Mutating a helical minibinder against a pyridoxamine 5'-phosphate oxidase family protein

A surface built from β-strands posed a mixed chemical problem: a binder had to cover exposed hydrophobic side chains while accommodating the polar groups among them. The target was a pyridoxamine 5'-phosphate oxidase family protein from Streptacidiphilus, possibly a single domain of it. All structures and binding effects described here were computed rather than measured, and may be mistaken.

Target sequence: MTTLPAQHLDRADALDLLATARTGRVIYTVAAMPAVWPSFFQVAPDGGVLLRTPAGSEPARAVGGTLVAFEADRLDDDGGGWCVTLLGRAVVSAGDGATGAVEIHILPEAVHGRLFPALADG

Starting binder, 65 residues: PSLREAAEEAKAQLRGAYKVNYDWLPRYRRNGGGGDDAEAEERAYEQMRLSLHWIRIIDDVLASQ

Co-folded model of the target and the binder:
Amino acid sequence: MTTLPAQHLDRADALDLLATARTGRVIYTVAAMPAVWPSFFQVAPDGGVLLRTPAGSEPARAVGGTLVAFEADRLDDDGGGWCVTLLGRAVVSAGDGATGAVEIHILPEAVHGRLFPALADG
Amino acid sequence: PSLREAAEEAKAQLRGAYKVNYDWLPRYRRNGGGGDDAEAEERAYEQMRLSLHWIRIIDDVLASQ
Repeated sequence: MTTLPAQHLDRADALDLLATARTGRVIYTVAAMPAVWPSFFQVAPDGGVLLRTPAGSEPARAVGGTLVAFEADRLDDDGGGWCVTLLGRAVVSAGDGATGAVEIHILPEAVHGRLFPALADG
Repeated sequence: PSLREAAEEAKAQLRGAYKVNYDWLPRYRRNGGGGDDAEAEERAYEQMRLSLHWIRIIDDVLASQ
């Protein structure tokens, strides 16, 4: 296979790739307007996304109980790589209130992964 | 609500966000001083692009299920 369009991944493969990344972005709404928040994250045991933000941050105030997306990718110098997008409702858990940090858990309600083949390669 | 119901609600909000920004563009275009209207215009374009991108994410992810 020398030149292929981007290929869809099954869920398990998409989540495995997602787990190799350390940063991504939350895509959400606040006051009916779209917003993006870059963040470090981890993949939870349920396959969802766990991240932490300051309690006063926009996503901390906006995302609880709402549908959000989380997206991460890796592109190599040869054009190969992957992109994984996860869609689900966000659950916000207060940490200890004195620290001012919250944990956001984005449930893995739908997962979409794509592989990009290297350019001029098979 | 179901994932599809939540997705339709989110897309409706995003279509509204796009329209609000689109409808205000003519007001912002004529920026003469200090960048207030120029910054507002740039933000409106960014909001419009992000609205469409978010809608596309929803559609692409659900179609792949």

The binder's first helix lay against the target's Leu67, Met33 and Pro34. Its second ran from the target's Pro34 across Ile27 and Ala69 to Thr85, Leu87 and His112. Each candidate was made from the best design so far, the incumbent, and compared with it.

1. Should A7V+Q47A+S64D be adopted, the prediction was that the target would be held far more weakly. In the starting binder, Gln47 hydrogen-bonded to the target's Pro34 backbone, Ser64 hydrogen-bonded to its His112, and Ala7 grazed its Leu67. The candidate could not be placed reliably. Disrupting those hydrogen bonds may have mattered, but no single mutation could be blamed.

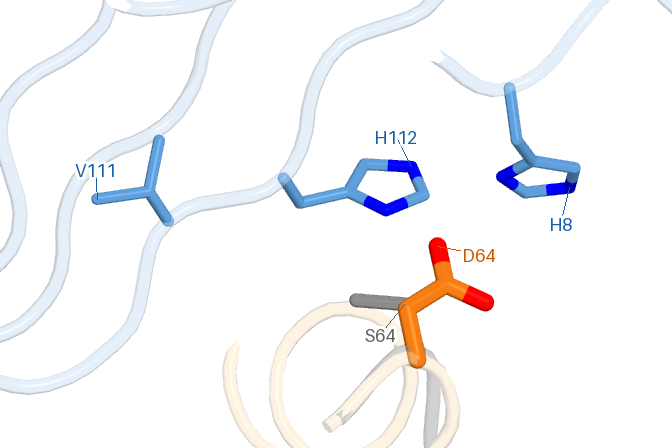
S64D beside target His8, Val111 and His112, with the old side chain gray, the new one orange and target residues blue. Throughout, dashed lines are the polar contacts of just the one model drawn; the text follows the consensus of the predictions, so the two can differ.

2. Taken as a set, A17D+L50I+I57A appeared to disfavor predicted binding strongly. The original side chains all met hydrophobic parts of the target: Ala17 at Met33, Leu50 at Pro34, Ala35 and Val36, and Ile57 at Ile27. No dependable complex emerged. Adding charge, moving a branch point and shortening a side chain could each have spoiled this nonpolar fit.

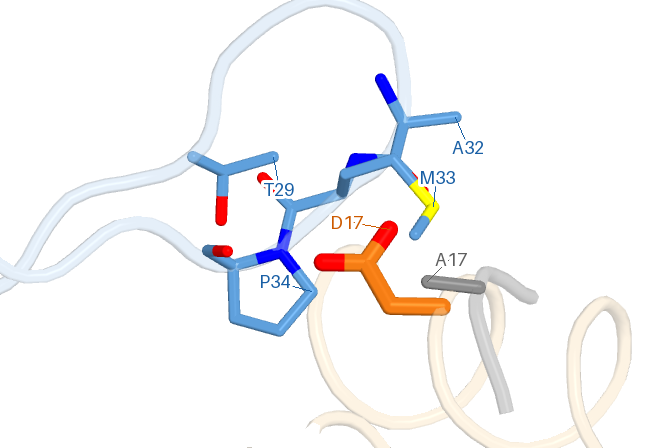
A17D with target Thr29, Ala32, Met33 and Pro34.

3. When D60I was put into the binder, computed affinity held about level. Binder Asp60 had only skimmed the target's His112, whereas isoleucine rested against it. The added contact brought no evident benefit, and the starting design remained the incumbent.

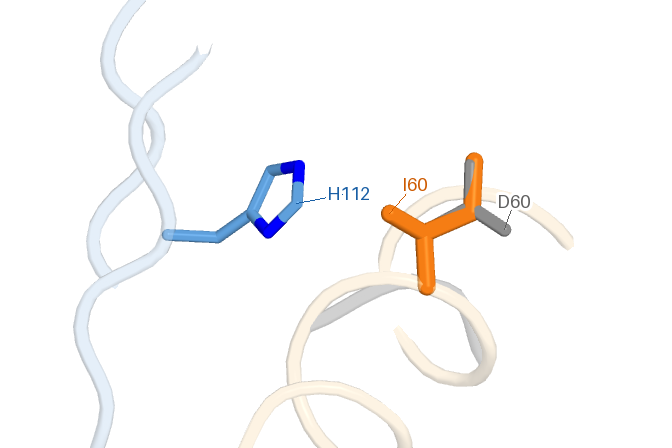
D60I beside target His112.

4. As far as predicted binding went, A17V was detrimental. Alanine had lain against the target's Met33, while valine met Pro34 instead. Binder Val20 and Trp54 lost contact with target Met33 and Leu67, respectively, although binder Gln47 gained Met33 and Ile58 gained Leu87. The bulkier, β-branched side chain probably shifted how the helices sat, and it was not kept.

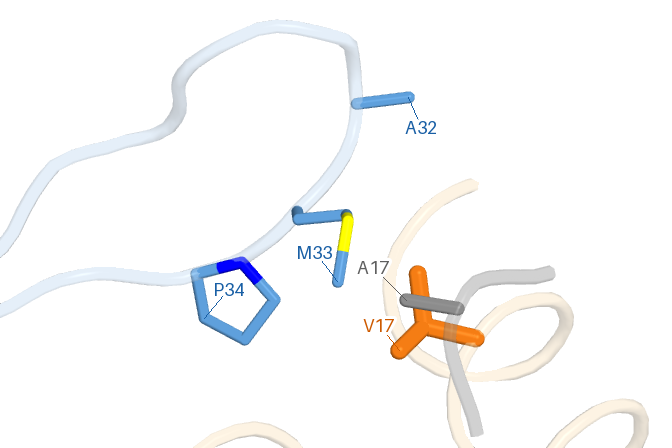
A17V with target Ala32, Met33 and Pro34.

5. With A10L+Y45R+V61N adopted, the target was expected to be held more tightly, and this candidate became the incumbent. Binder Leu10 reached the target's Leu67, which alanine had scarcely met. Binder Val61 had nestled among target Thr85, Leu87, Ala110 and His112. Asparagine stayed against Leu87 and Ala110 while hydrogen-bonding to Thr85 and the backbone of Val111 and His112. An amide both donates and accepts hydrogen bonds, which plausibly suited these strand groups. Position 45 made no lasting contact before or after. Elsewhere, binder Leu3 replaced Trp54 against target Leu67, Asp60 replaced Ser64 against target His112, and Leu62 left target Leu87. The gain belonged to the three mutations together.

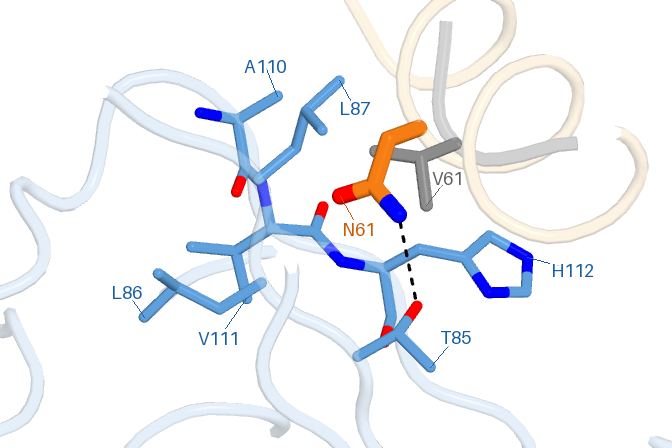
V61N among target Thr85, Leu87, Ala110, Val111 and His112.

6. Taken together, P1K+V20A+Q47Y appeared binding-neutral in the prediction and was not retained. Binder Lys1 preserved proline's backbone hydrogen bond to the target's Arg89. Shortening binder Val20 removed its contact with target Met33, while Tyr47 covered target Met33 and Pro34 but gave up glutamine's hydrogen bond. The gains and losses may have cancelled.

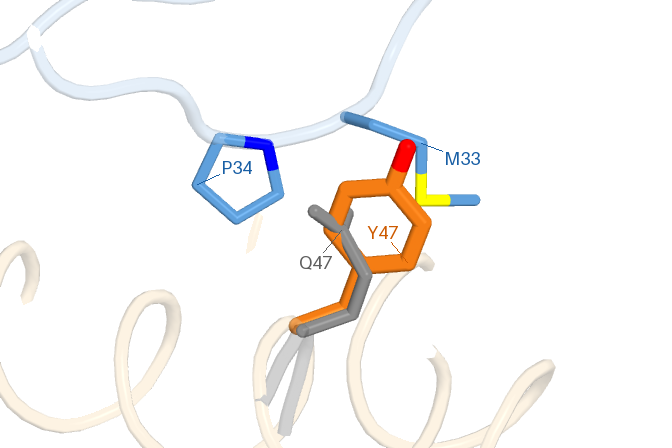
Q47Y with target Met33 and Pro34.

7. When S2A+L50Y+H53R went into the binder, modelled affinity fell sharply. Binder Leu50 had sat against the target's Pro34, which tyrosine only brushed. Binder His53 had hydrogen-bonded to target Glu71, but arginine found no steady partner despite its complementary charge. Position 2 stayed at the fringe of target Arg89, so the losses at 50 and 53 seemed the likelier causes.

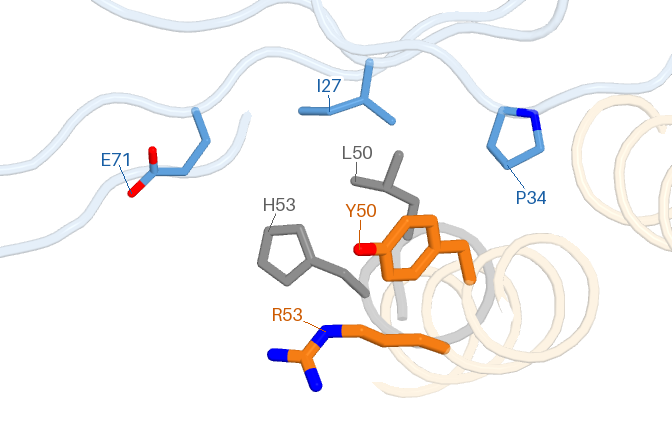
L50Y+H53R with target Ile27, Pro34 and Glu71.

8. For predicted binding, L3Y+Q47N+D60E was severely detrimental. Binder Leu3 had contacted target Leu67, Leu87 and Glu109, Gln47 had bonded to the target's Pro34 backbone, and Asp60 had leaned on its His112. The candidate had no trustworthy placement. Tyrosine may have been too bulky, or asparagine too short to preserve the hydrogen bond.

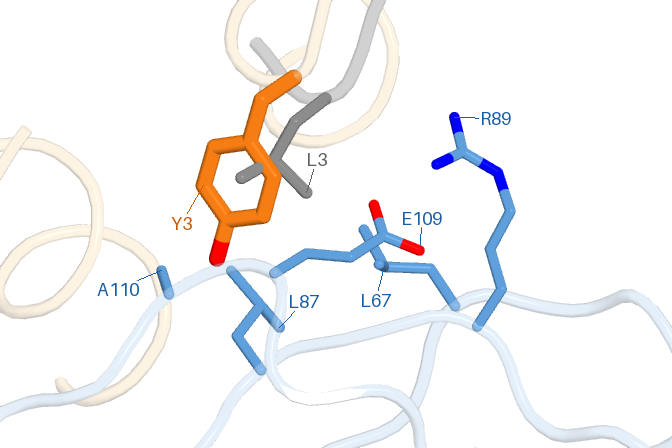
L3Y laid onto the earlier design's pose, near target Leu67, Leu87 and Glu109.

9. Were L10H+W54E+D60L adopted, the target would be held far more weakly, according to the calculation. Binder Leu10 had covered target Leu67, and Asp60 had met target His112. Binder Trp54 had spread over the target's central patch around Ile27, Tyr28 and Ala69. The new contacts could not be established, but burying glutamate's charge on that largely nonpolar surface would probably have been costly.

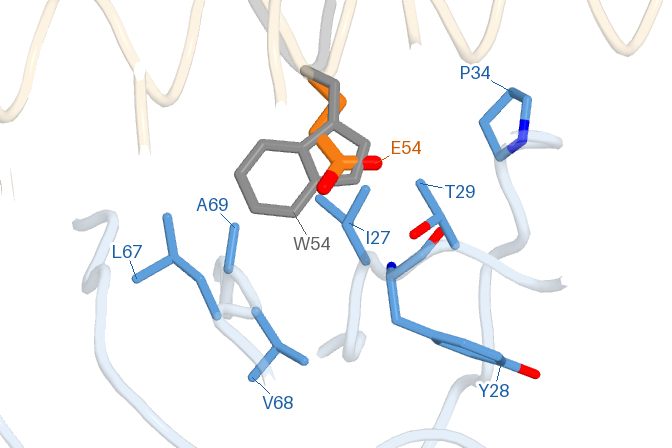
W54E with target Ile27, Tyr28, Pro34, Val68 and Ala69.

10. As a group, A6S+D60E+N61Q appeared to disfavor computed binding greatly. Binder Gln61 still hydrogen-bonded to target Thr85 and Val111, but exchanged asparagine's bond to the His112 backbone for one to the Thr85 backbone. Binder Glu60 stayed against target His112, position 6 remained marginal, and Gln65 lost target Ala110. These modest changes did not explain so large a decline.

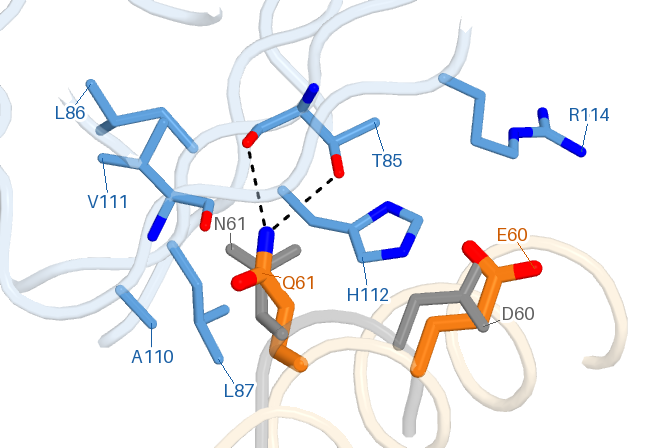
N61Q+D60E with target Thr85, Val111, His112 and Arg114.

11. With P1W+N21Y+Q65W in the binder, predicted affinity dropped steeply. Binder Pro1 had made a backbone hydrogen bond to target Arg89, Asn21 had lightly touched target Met33, and Gln65 had lain on target Ala110. Large aromatics may have fitted poorly at these margins, but without a credible complex the cause stayed open.

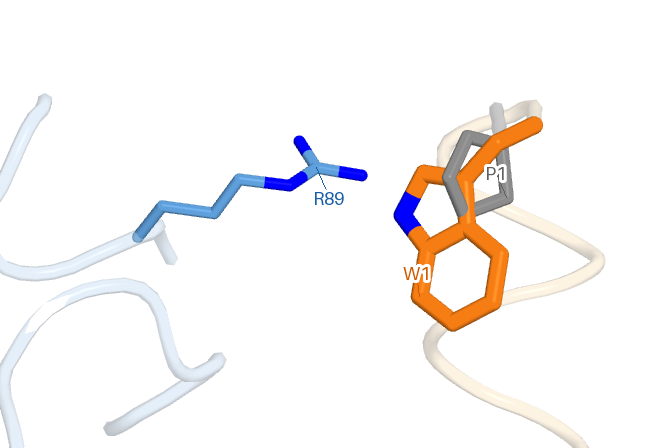
P1W laid onto the earlier design's pose, beside target Arg89.

12. As far as modelled binding went, L3F+V20Y+D60R was highly detrimental, leaving the binding geometry unresolved. Aromatics replaced binder Leu3, which had met target Leu67, Leu87 and Glu109, and Val20, which had met target Met33. Arginine reversed the binder's charge beside target His112. Crowding was plausible, as was repulsion from the target's Arg114, but neither was isolated.

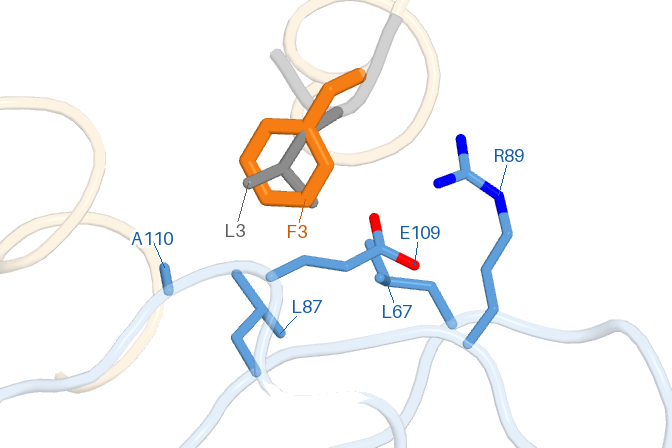
L3F laid onto the earlier design's pose, near target Leu67, Leu87 and Glu109.

13. Should N21D+L50H+N61D be adopted, a far weaker hold on the target was to be expected. No reliable arrangement was found. Binder Asn21 had been peripheral, while histidine put a polar ring where Leu50 had met target Pro34. Aspartate matched binder Asn61 in size but lacked its side-chain donor, which may have broken the network with target Thr85, Val111 and His112.

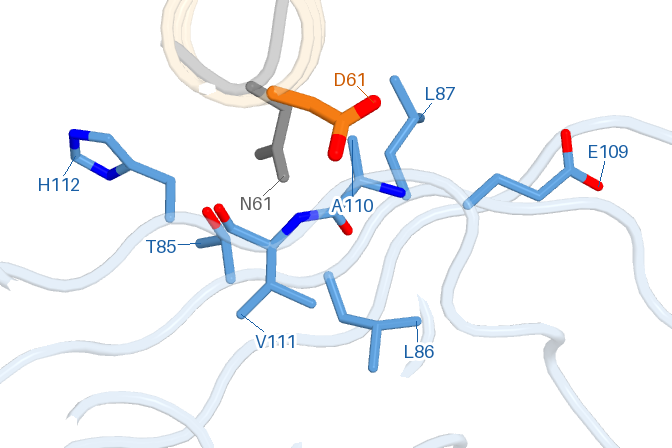
N61D laid onto the earlier design's pose, among target Thr85, Leu87, Val111 and His112.

14. Taken on its own, W54M appeared to favor predicted binding, and it joined the incumbent. Methionine kept tryptophan's contacts with target Ile27 and Tyr28 but relinquished Pro34, Val68, Ala69, Leu87 and the hydrogen bond to the Tyr28 backbone. Meanwhile binder Ile57 gained target Ala69, and Asn61 gained target Leu86 and Val111. The slimmer, flexible side chain perhaps let the rest of the helix settle more snugly, outweighing its own lost contacts.

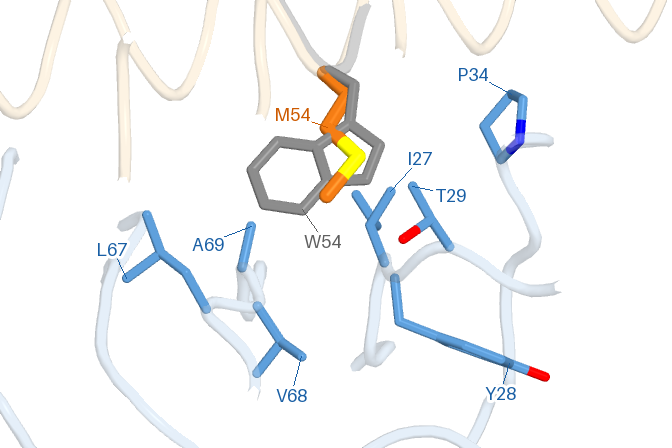
W54M with target Ile27, Tyr28, Pro34, Val68 and Ala69.

15. When S2T was introduced, computed affinity stayed about the same. Threonine, like serine, only grazed the target's Arg89, so its extra methyl apparently had little to offer. Binder Ser64 lost a contact with target His112 at no clear cost, and the incumbent stood.

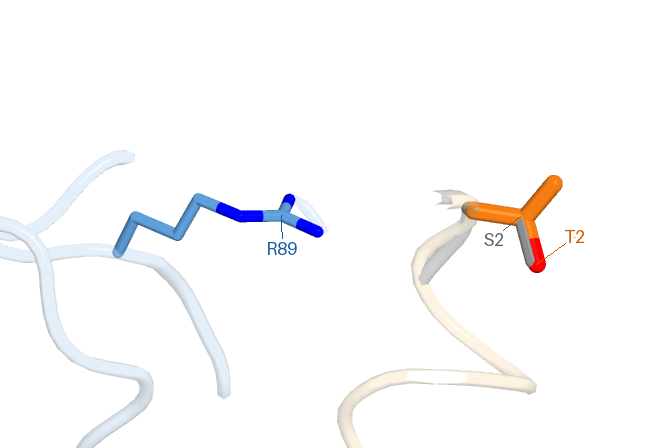
S2T beside target Arg89.

16. In terms of predicted binding, S51A was essentially neutral and was not carried forward. Both side chains made only glancing contact with the target's Pro34, suggesting that the hydroxyl was dispensable. Binder Ser64 again slipped from target His112.

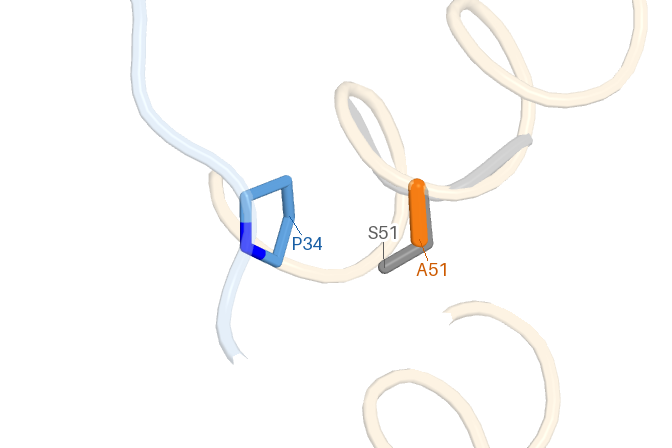
S51A beside target Pro34.

17. Were R45Y+M54W+N61V adopted, the modelled hold on the target would be weaker, so the incumbent stayed. These reversions left only A10L of the accepted mutations. Binder Trp54 regained target Val68 and Ala69, Val61 lacked asparagine's hydrogen bonds, and position 45 still had no steady partner. Binder Ile57, Ile58 and Asp60 lost target Ala69, Leu87 and His112, respectively, although Gln65 gained a hydrogen bond to the target's Val111 backbone. This supported keeping the three residues without separating their contributions.

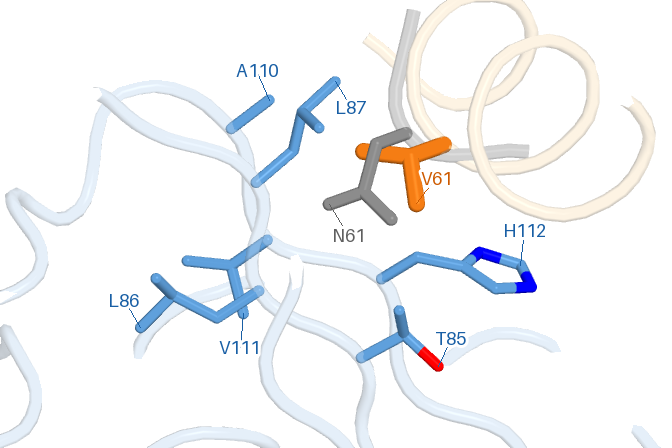
N61V among target Thr85, Leu87, Ala110, Val111 and His112.

The best design overall was candidate 14, carrying A10L+Y45R+W54M+V61N. It was predicted to bind far better than the start, with a confidently modelled interface.

Final binder: PSLREAAEELKAQLRGAYKVNYDWLPRYRRNGGGGDDAEAEERAREQMRLSLHMIRIIDDNLASQ

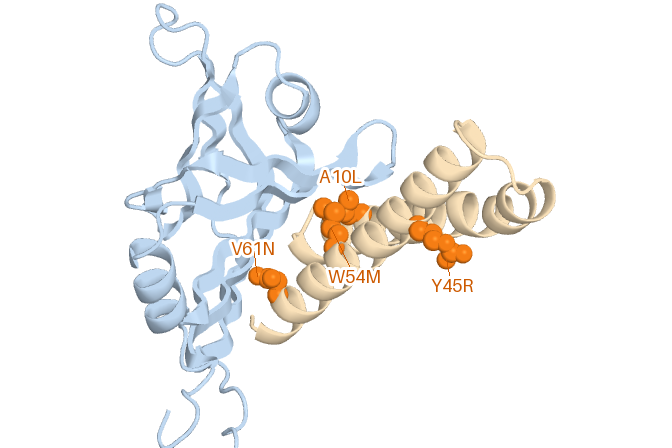
The final complex, with the target pale blue, the binder pale orange and side chains that differ from the start as orange spheres.

The predictions favored a binder with moderately sized nonpolar side chains along its contact face. Binder Leu3 and Leu10 covered target Leu67; Leu14, Ala17, Val20 and Leu50 followed the target's Met33 to Val36 stretch; and Ile57 and Ile58 met its Ala69, Thr85 and Leu87. The clearest preferences, each from a single mutation, were alanine over valine at binder position 17 and methionine over tryptophan at 54, against target Ile27 and Tyr28.

The favored polar residues had specific partners: binder Asn61 with target Thr85 and the Val111 and His112 backbone, and binder His53 with target Glu71, although both were changed only alongside other positions. Binder position 47 accepted glutamine or, in combination, tyrosine, and Thr2, Ala51 and Ile60 were tolerated without gain. With the caution owed to grouped mutations, the predictions argued against charge on the hydrophobic patches, aromatics at binder position 3, replacing Leu50, and exchanging Asn61 for a longer amide or an acid.